User: The target is a phosphoesterase from unclassified Theionarchaea.

Target sequence: MLIGIIADTHDRLRVVEKALSLFKEKDITTVLHAGDFISPFVIPLFKDFHMYGTFGNNDGEKKGLLTKCNDIKATIQEYFCEVHLDNVDIAVTHGHIPSLLELLVNSHLYHVVVTGHTHSPEIKEGNPTMINPGECCGYLSSRCTVAIFDTQKRKGEIIEVI

Starting nanobody, numbered sequentially: QVQLVETGGGLVQTGGSLRLSCKASGRTSSILIMGWFRQAPGKERDFVAKIDQFGVSTTYADSVKGRFTISRDNASNMVYLLMNNLKPEDTAVYYCAAGSEFLFLRESADAFDYWGQGTQVTVSS

Backbone model:
């Protein structure tokens, strides 16, 4: 299946809407969000997706985010989450806690580790494959990016939203 | 406030198959995870499988990987366990479980708030 990967949305709702429209055009129903939402207002945009997420370092309104996730049955985990899809084991963490990221990578429990935080898109194939979708918001890099991952081919791709 | 009812247990020969069903009723909107545990006589409850609220992310105990399949039908609030290539060591009471918290790293019974009464599965030689 194809999985959508998004991070660092930073309340830029109109770009998030465009990113999610791109995912819908590709028949993507599962989305991984690697953190920095920021406010609860972004969560309802994901109502038509199966969203799995984790908090980033700028996610201060955690109670509001969790409440909105419950409304759409999405999940957000404090430090990282793991997802098991099509025999692919995936960890999602924001990346602002370096010792946690190092532990997940060196555990060799995951085929894929998804991160955000750096606002710089990168796919590094390996054991695990590392995917950073870049920033959806575009505020720091002037690029609005997301990623797509094919669980059958075990291949990722960075996509420009704008 | 959540009730879980298991069906589909019974007696089966080694190499055979069974499908267990679990119906959830009551305040099910808060359930984020459902799963199966089993308990042989004189042993603790062991994790078998779990499935998330979307029916997409699944986890299996090593002893059942490749033989058992967990699935769900959200429209009917049903969770299923298809058990293939059954062995005598699979003999146990099978319990359906449900939780309102999503704890992927925890395969402990403590992660689940609600439990069914159990259904007996017996695998004969």
């Amino acid at each position: 299946m194809l999985i959508g990967i998004i991070a660092d949305t930073h309340d830029r709702l109109r770009v998030v809407e465009k990113a999610l429209s791109l995912f819908k055009e590709k028949d993507i129903t599962t989305v991984l969000h690697a953190g920095d939402f920021i406010s609860p207002f972004v969560i309802p945009l994901f109502k038509d997706f199966h969203m799995y997420g984790t908090f980033g370092n700028n996610d201060g309104e955690k109670k509001g985010l969790l409440t909105k996730c419950n409304d759409i049955k999405a999940t957000i985990q404090e430090y990282f989450c793991e997802v098991h899809l099509d025999n692919v084991d995936i960890a999602v963490t924001h990346g602002h806690i370096p010792s946690l990221l190092e532990l997940l990578v060196n555990s060799h429990l995951y085929h894929v580790v998804v991160t955000g935080h750096t606002h710089s898109p990168e796919i590094k194939e390996g054991n695990p494959t590392m995917i950073n979708p870049g920033e959806c918001c575009g505020y720091l890099s002037s690029r609005c990016t997301v990623a797509i991952f094919d669980t059958q081919k075990r291949k990722g791709e960075i996509i420009e939203v704008i | 406030q959540v009730q879980l009812v298991e069906t589909g247990g019974g007696l089966v020969q080694t190499g055979g198959s069974l499908r267990l069903s679990c119906k959830a009723s009551g305040r099910t909107s808060s359930i984020l995870i459902m799963g199966w545990f089993r308990q042989a006589p004189g042993k603790e409850r062991d994790f078998v499988a779990k499935i998330d609220q979307f029916g997409v992310s699944t986890t299996y105990a090593d002893s059942v990987k490749g033989r058992f399949t967990i699935s769900r039908d959200n429209a009917s609030n049903m969770v299923y366990l298809l058990m293939n290539n059954l062995k005598p060591e699979d003999t146990a009471v099978y319990y359906c479980a449900a939780g309102s918290e999503f704890l992927f790293l925890r395969e402990s019974a403590d992660a689940f708030d609600y439990w069914g009464q159990g259904t007996q599965v017996t695998v004969s030689s």

Expert: Every structure and every effect on binding here is computed by a model, not measured.

User: The first step is Val56Phe in the binder's CDR2, where valine rests against the target's Leu85. Is the variant predicted to bind more strongly?

Expert: No, it appears to bind more weakly, so the starting design remains the baseline. The model cannot place the variant reliably. The ring may be too bulky for this spot.

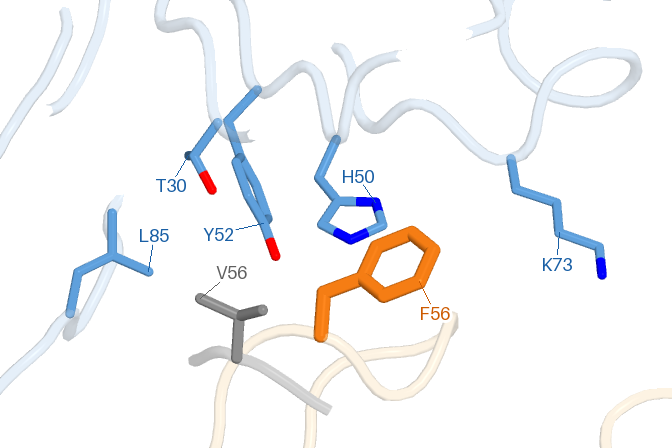
Val56Phe near target His50, Tyr52 and Leu85, with the old side chain gray, the new one orange and target residues blue. Here and below, any dashes link polar atoms that lie close in one sampled model; the discussion ignores those that don't recur across predictions.

User: Leu103 in CDR3 has no consistent contact with the target. If Leu103Phe went into the binder, would the complex be more or less stable?

Expert: About equally stable in the prediction, so the baseline stays. The new ring meets the target's Phe80, but that aromatic pairing brings no evident gain here.

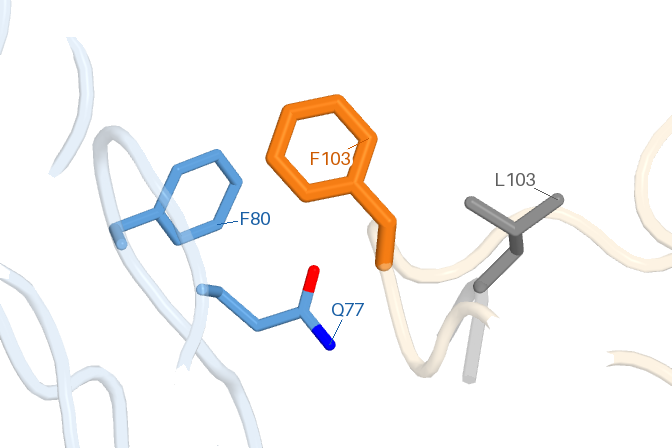
Leu103Phe with target Gln77 and Phe80.

User: Binder Phe54 in CDR2 lies against target His50, Tyr52 and Lys73, while Leu105 in CDR3 has no regular partner. Judge Phe54Ser with Leu105Tyr: does binding drop?

Expert: Yes, predicted binding drops, and the pair is discarded. No dependable arrangement of the complex emerges. Serine would give up the ring's broad contact surface, though the tyrosine could also be responsible.

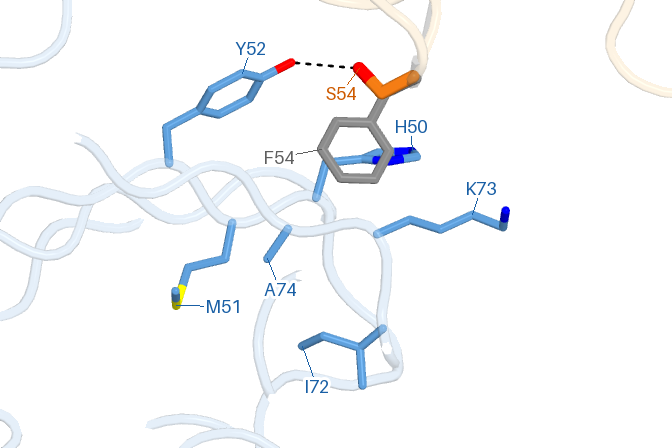
Phe54Ser with target His50, Tyr52 and Lys73.

User: Binder Ser29 in CDR1 grazes target Lys73, and Asp52 in CDR2 touches and hydrogen-bonds to target Tyr52. Can Ser29Trp with Asp52Trp be regarded as beneficial?

Expert: No, the pair is predicted to be detrimental and is left out. The binding position becomes uncertain. Two large rings replace small polar groups, so crowding or loss of the aspartate's hydrogen bond could explain it.

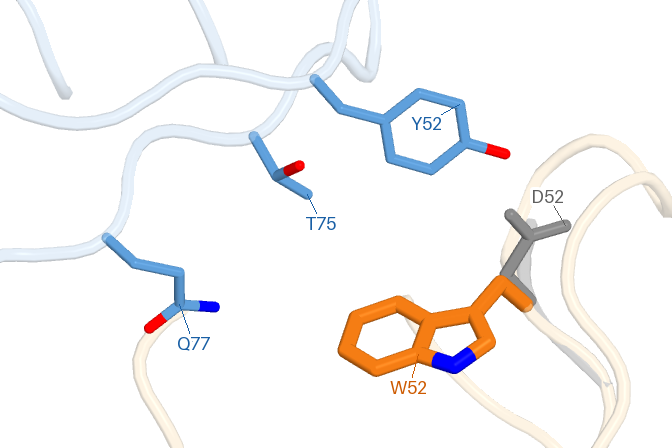
Asp52Trp laid onto the earlier design's pose, with target Tyr52, Thr75 and Gln77.

User: Ser57 in CDR2 hydrogen-bonds to the backbone of target His84. Estimate whether Ser57Met improves, impairs or maintains binding.

Expert: It likely improves binding, by the prediction, and becomes the baseline. Methionine trades that bond for contact with target Tyr52, Val83, His84 and Leu85. Its flexible, nonpolar chain probably covers this largely hydrophobic strand surface better than serine can.

Binder Phe102 also gains contact with target Tyr52, and Leu105 with target Glu82. Binder Val56 leaves target Leu85, and Asp52 no longer presses against the tyrosine, though its hydrogen bond remains.

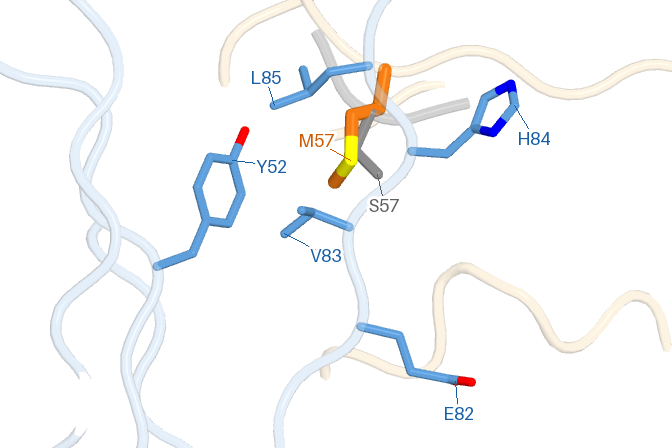
Ser57Met with target Tyr52, Val83, His84 and Leu85.

User: Phe102 in CDR3 now sits against target Tyr52, Thr75 and Cys81. Is the Phe102Met variant predicted to bind more strongly?

Expert: Yes, it appears to bind far more strongly, and it is the new baseline. Methionine keeps those partners, adds contact with target Gln77 and forms a backbone-to-backbone hydrogen bond with target Glu82. Binder Leu103 now reaches target Phe80 and Glu82, and Ser29 reaches target Asn70. A slimmer, more pliable side chain may let the loop settle against the target's strand.

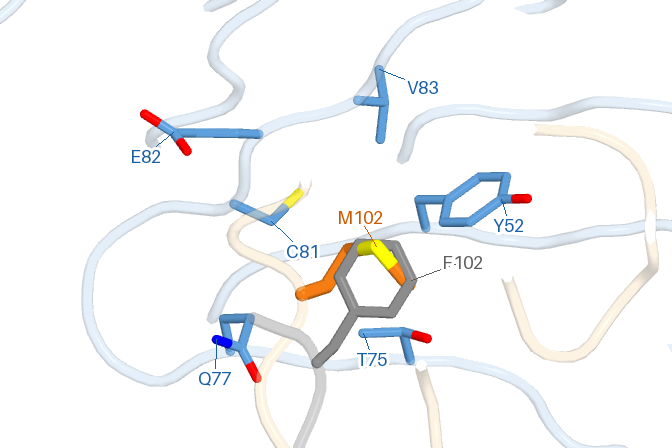
Phe102Met with target Tyr52, Thr75, Gln77, Cys81 and Glu82.

User: In CDR2, Gln53 hydrogen-bonds to target Thr75 and the backbone of Lys73, and Thr58 brushes target His84. With Gln53Glu and Thr58His, would the complex be more or less stable?

Expert: Far less stable in the model, so neither is kept. Glutamate retains the Thr75 bond but loses the one to Lys73, histidine only skims His84, and binder Ser29 leaves target Asn70. Glutamate lacks glutamine's ability to donate a hydrogen bond to a backbone carbonyl, which may matter, although the two changes cannot be separated.

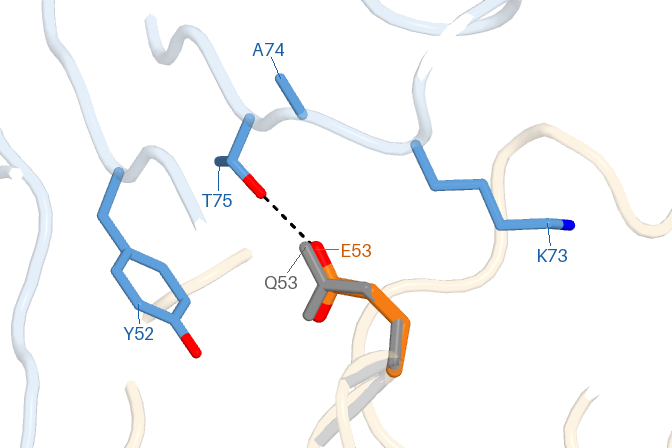
Gln53Glu with target Lys73 and Thr75.

User: Binder Met102 contacts target Tyr52, Thr75, Gln77 and Cys81, and its backbone bonds to Glu82. Judge Met102Lys: does binding drop?

Expert: Yes, predicted binding drops sharply, and methionine stays. Lysine makes only glancing contact with target Asn70, Thr75 and Gln77. Binder Ser29, Met57 and Leu103 lose their respective contacts with target Asn70, Leu85 and Phe80. Lysine is also long and flexible, so its charge is the likely problem at this uncharged patch.

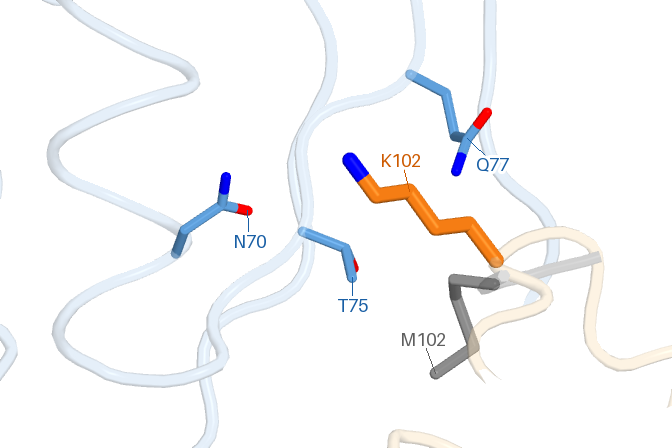
Met102Lys, with the old binder laid onto the new pose, beside target Asn70, Thr75 and Gln77.

User: Binder Asp52 hydrogen-bonds to target Tyr52. Can Asp52Met be regarded as beneficial?

Expert: No, it is predicted to be highly detrimental, and the baseline stands. The model finds no convincing placement. This lone change shows that the aspartate matters, probably because its short carboxylate accepts a hydrogen bond from the tyrosine hydroxyl much better than methionine could.

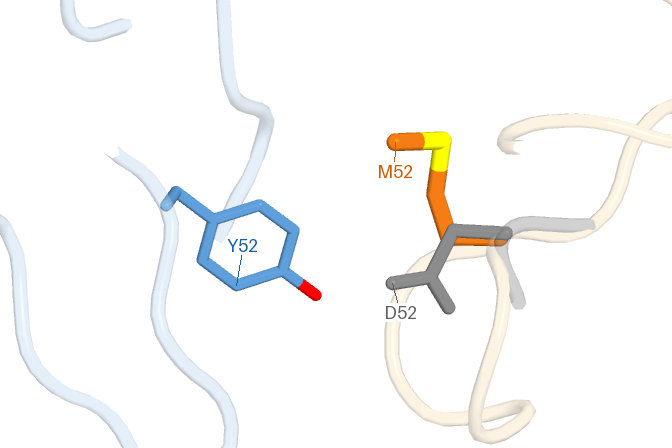
Asp52Met laid onto the earlier design's pose, with target Tyr52.

User: Binder Phe54 covers target His50, Tyr52 and Lys73, while Met102 spans target Tyr52, Thr75, Gln77 and Cys81 and bonds to Glu82. Estimate the effect of Phe54Asn with Met102Ile.

Expert: The pair likely impairs binding, by a large predicted margin, and is dropped. Asparagine touches His50 and bonds to the Lys73 backbone, while isoleucine has just a backbone bond to Gln77. Binder Leu105 gains target Leu109, but Leu103 loses target Phe80 and Glu82, and Ser29 loses Asn70. Both new residues miss target Tyr52, and branched isoleucine may lack methionine's reach; either change could be to blame.

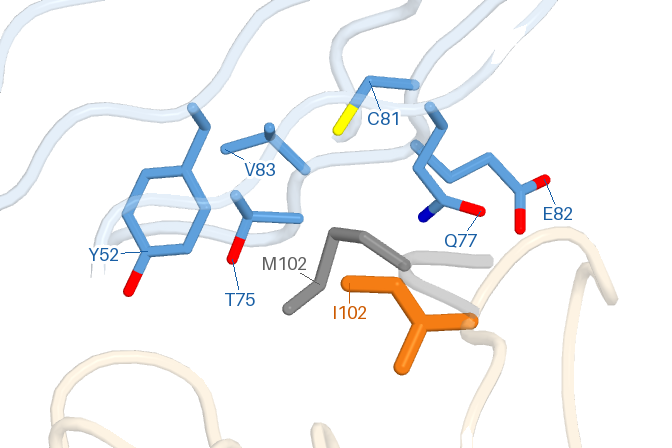
Met102Ile with target Tyr52, Thr75, Gln77 and Cys81.

User: Binder Val56 now leans on target His50. Is the Val56Trp variant predicted to bind more strongly?

Expert: No, it appears to bind more weakly, so valine stays. Tryptophan hydrogen-bonds to His50 and touches both it and Lys73, and binder Arg106 gains a salt bridge with target Glu82. However, binder Phe54 loses His50, Gln53 loses its Lys73 backbone bond, and Ser29 loses Asn70. A large ring here seems to displace its neighbors, which would also fit the phenylalanine result.

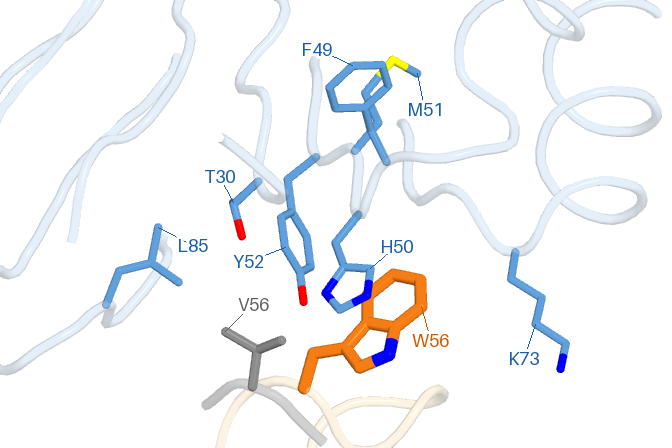
Val56Trp with target His50, Tyr52 and Lys73.

User: Thr59 in CDR2 lightly touches target His84. With Thr59Ser, would the complex be more or less stable?

Expert: About equally stable, as modelled, and the baseline is unchanged. Serine has no lasting contact, which suggests that threonine's methyl group contributes little.

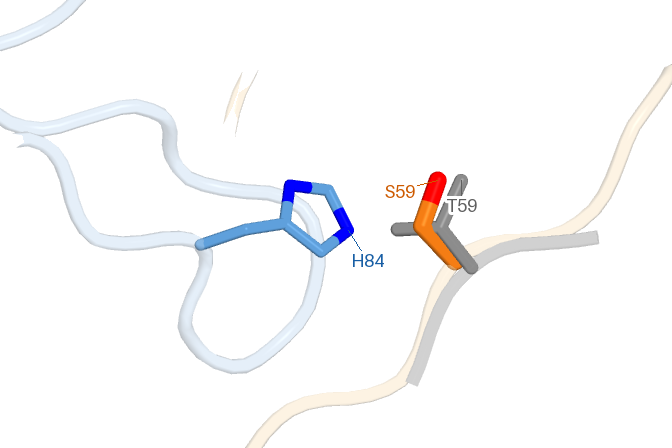
Thr59Ser with target His84.

User: Binder Thr59 still grazes target His84, and Leu103 rests on target Phe80 and Glu82. Judge Thr59Leu with Leu103Phe: does binding drop?

Expert: No, predicted binding climbs, and both join the baseline. Leu59 only brushes His84, and Phe103 has the same partners as the leucine, so the contacts do not explain the gain. The ring may fit Phe80 better now that Met102 is present, but it made no evident difference in the starting design, and neither change can take the credit alone.

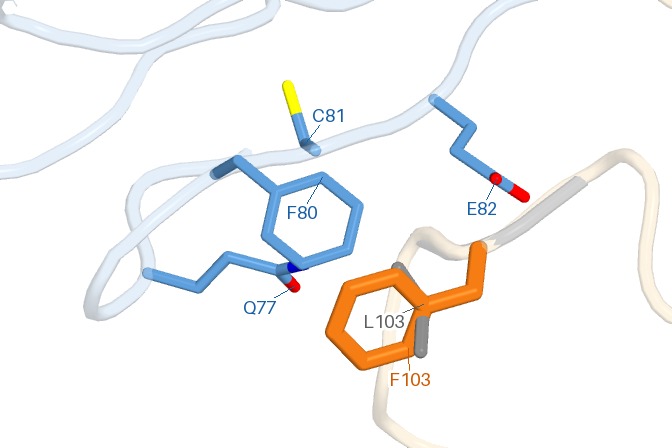
Leu103Phe with target Phe80 and Glu82.

User: Binder Phe54 contacts target His50, Tyr52 and Lys73, and Phe103 contacts target Phe80 and Glu82. Can Phe54Lys with Phe103Leu be regarded as beneficial?

Expert: No, the pair is predicted to be detrimental, so both rings stay. Leu103 keeps the same partners. Lys54 touches His50 and Lys73 and hydrogen-bonds to His50 and the target's Phe49 backbone, but misses Tyr52. Binder Leu59 gains contact with target His84, and Phe104 a backbone bond to Glu82, while Leu32 loses target Thr75 and Gln53 loses Lys73. Polar bonds may be a poor substitute for the ring at 54, though the reversion at 103 could contribute.

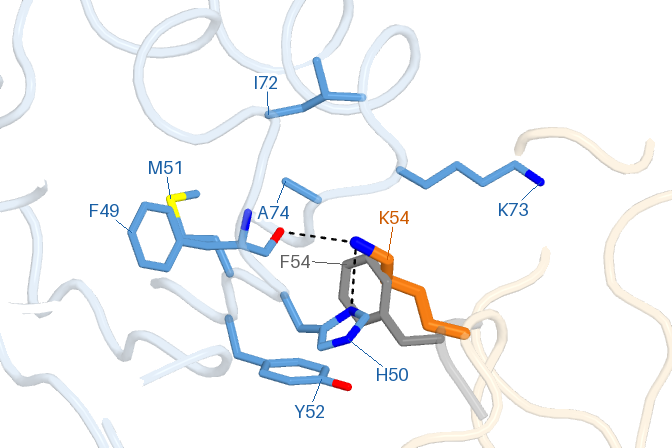
Phe54Lys with target Phe49, His50, Tyr52 and Lys73.

User: Binder Asp52 bonds to target Tyr52, and Leu59 skims target His84. Estimate whether Asp52Tyr with Leu59Phe improves, impairs or maintains binding.

Expert: It likely impairs binding severely, according to the model, and is not kept. The complex has no well-defined arrangement. Losing the aspartate could be enough, as with Asp52Met, so this says little about Phe59.

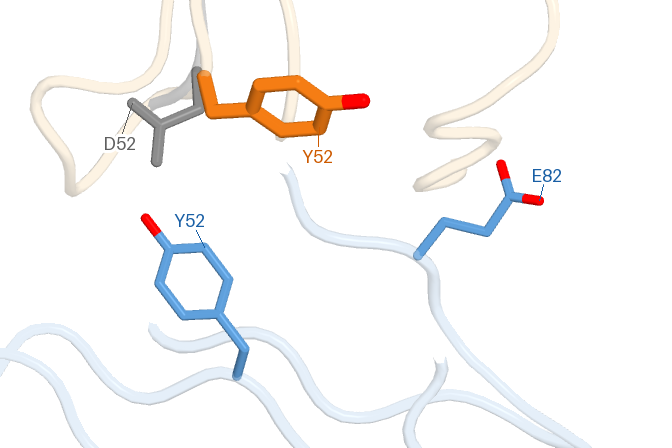
Asp52Tyr laid onto the earlier design's pose, with target Tyr52 and Glu82.

User: Binder Asp52 has that same bond, while Phe104 in CDR3 lies against target His84 and pairs backbones with Glu82. Is Asp52Val with Phe104Arg predicted to bind more strongly?

Expert: No, it appears to bind far more weakly, and the baseline holds. Again the placement is unreliable. Valine's side chain cannot hydrogen-bond to the tyrosine, which may account for the loss whatever the arginine does.

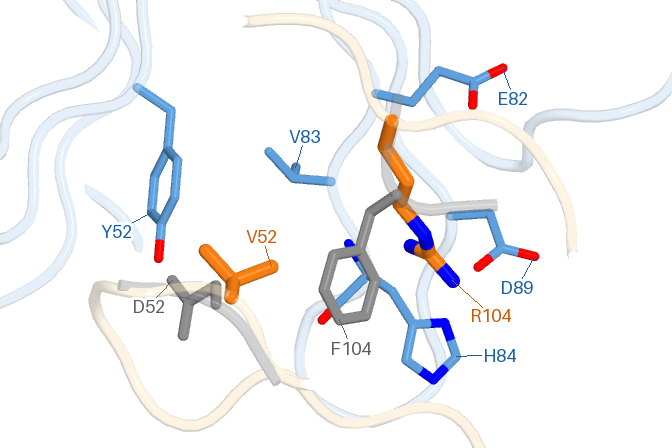
Phe104Arg and Asp52Val laid onto the earlier design's pose, with target Tyr52, Glu82 and His84.

User: Which design is best overall, and what does this target want?

Expert: The best carries Ser57Met, Thr59Leu, Phe102Met and Leu103Phe. It is predicted to bind far better than the start, with a confidently modelled interface.

Final sequence: QVQLVETGGGLVQTGGSLRLSCKASGRTSSILIMGWFRQAPGKERDFVAKIDQFGVMTLYADSVKGRFTISRDNASNMVYLLMNNLKPEDTAVYYCAAGSEMFFLRESADAFDYWGQGTQVTVSS

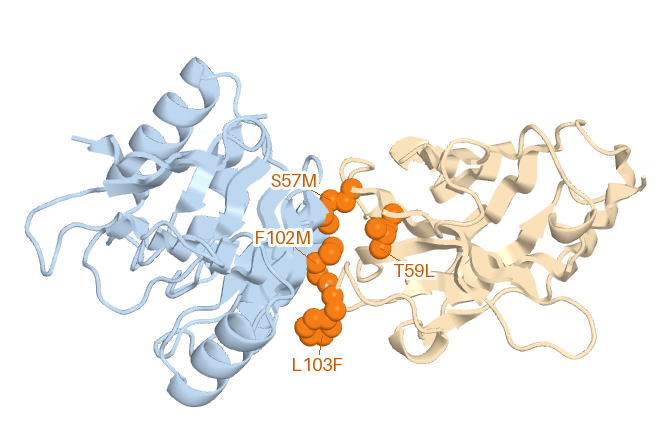
The final complex, with the target pale blue, the binder pale orange and side chains that differ from the start as orange spheres.

The predictions favor CDR2 and CDR3 residues gathered around the target's Tyr52. Binder Asp52 hydrogen-bonds to it, Phe54 offers an aromatic face, and flexible, uncharged methionines at 57 and 102 cover it and the neighboring strands. Binder Gln53 adds hydrogen bonds to target Lys73 and Thr75. In CDR3, the backbones of residues 102, 104 and 105 bond to target Glu82, while Phe103 meets target Phe80. Phe103 and Leu59 are supported only as a pair.

The predictions argue against replacing binder Asp52, putting large rings at 56 or placing lysine at 102. Polar replacements at 54, glutamate at 53 and isoleucine at 102 also look unfavorable, though each appears only alongside another change.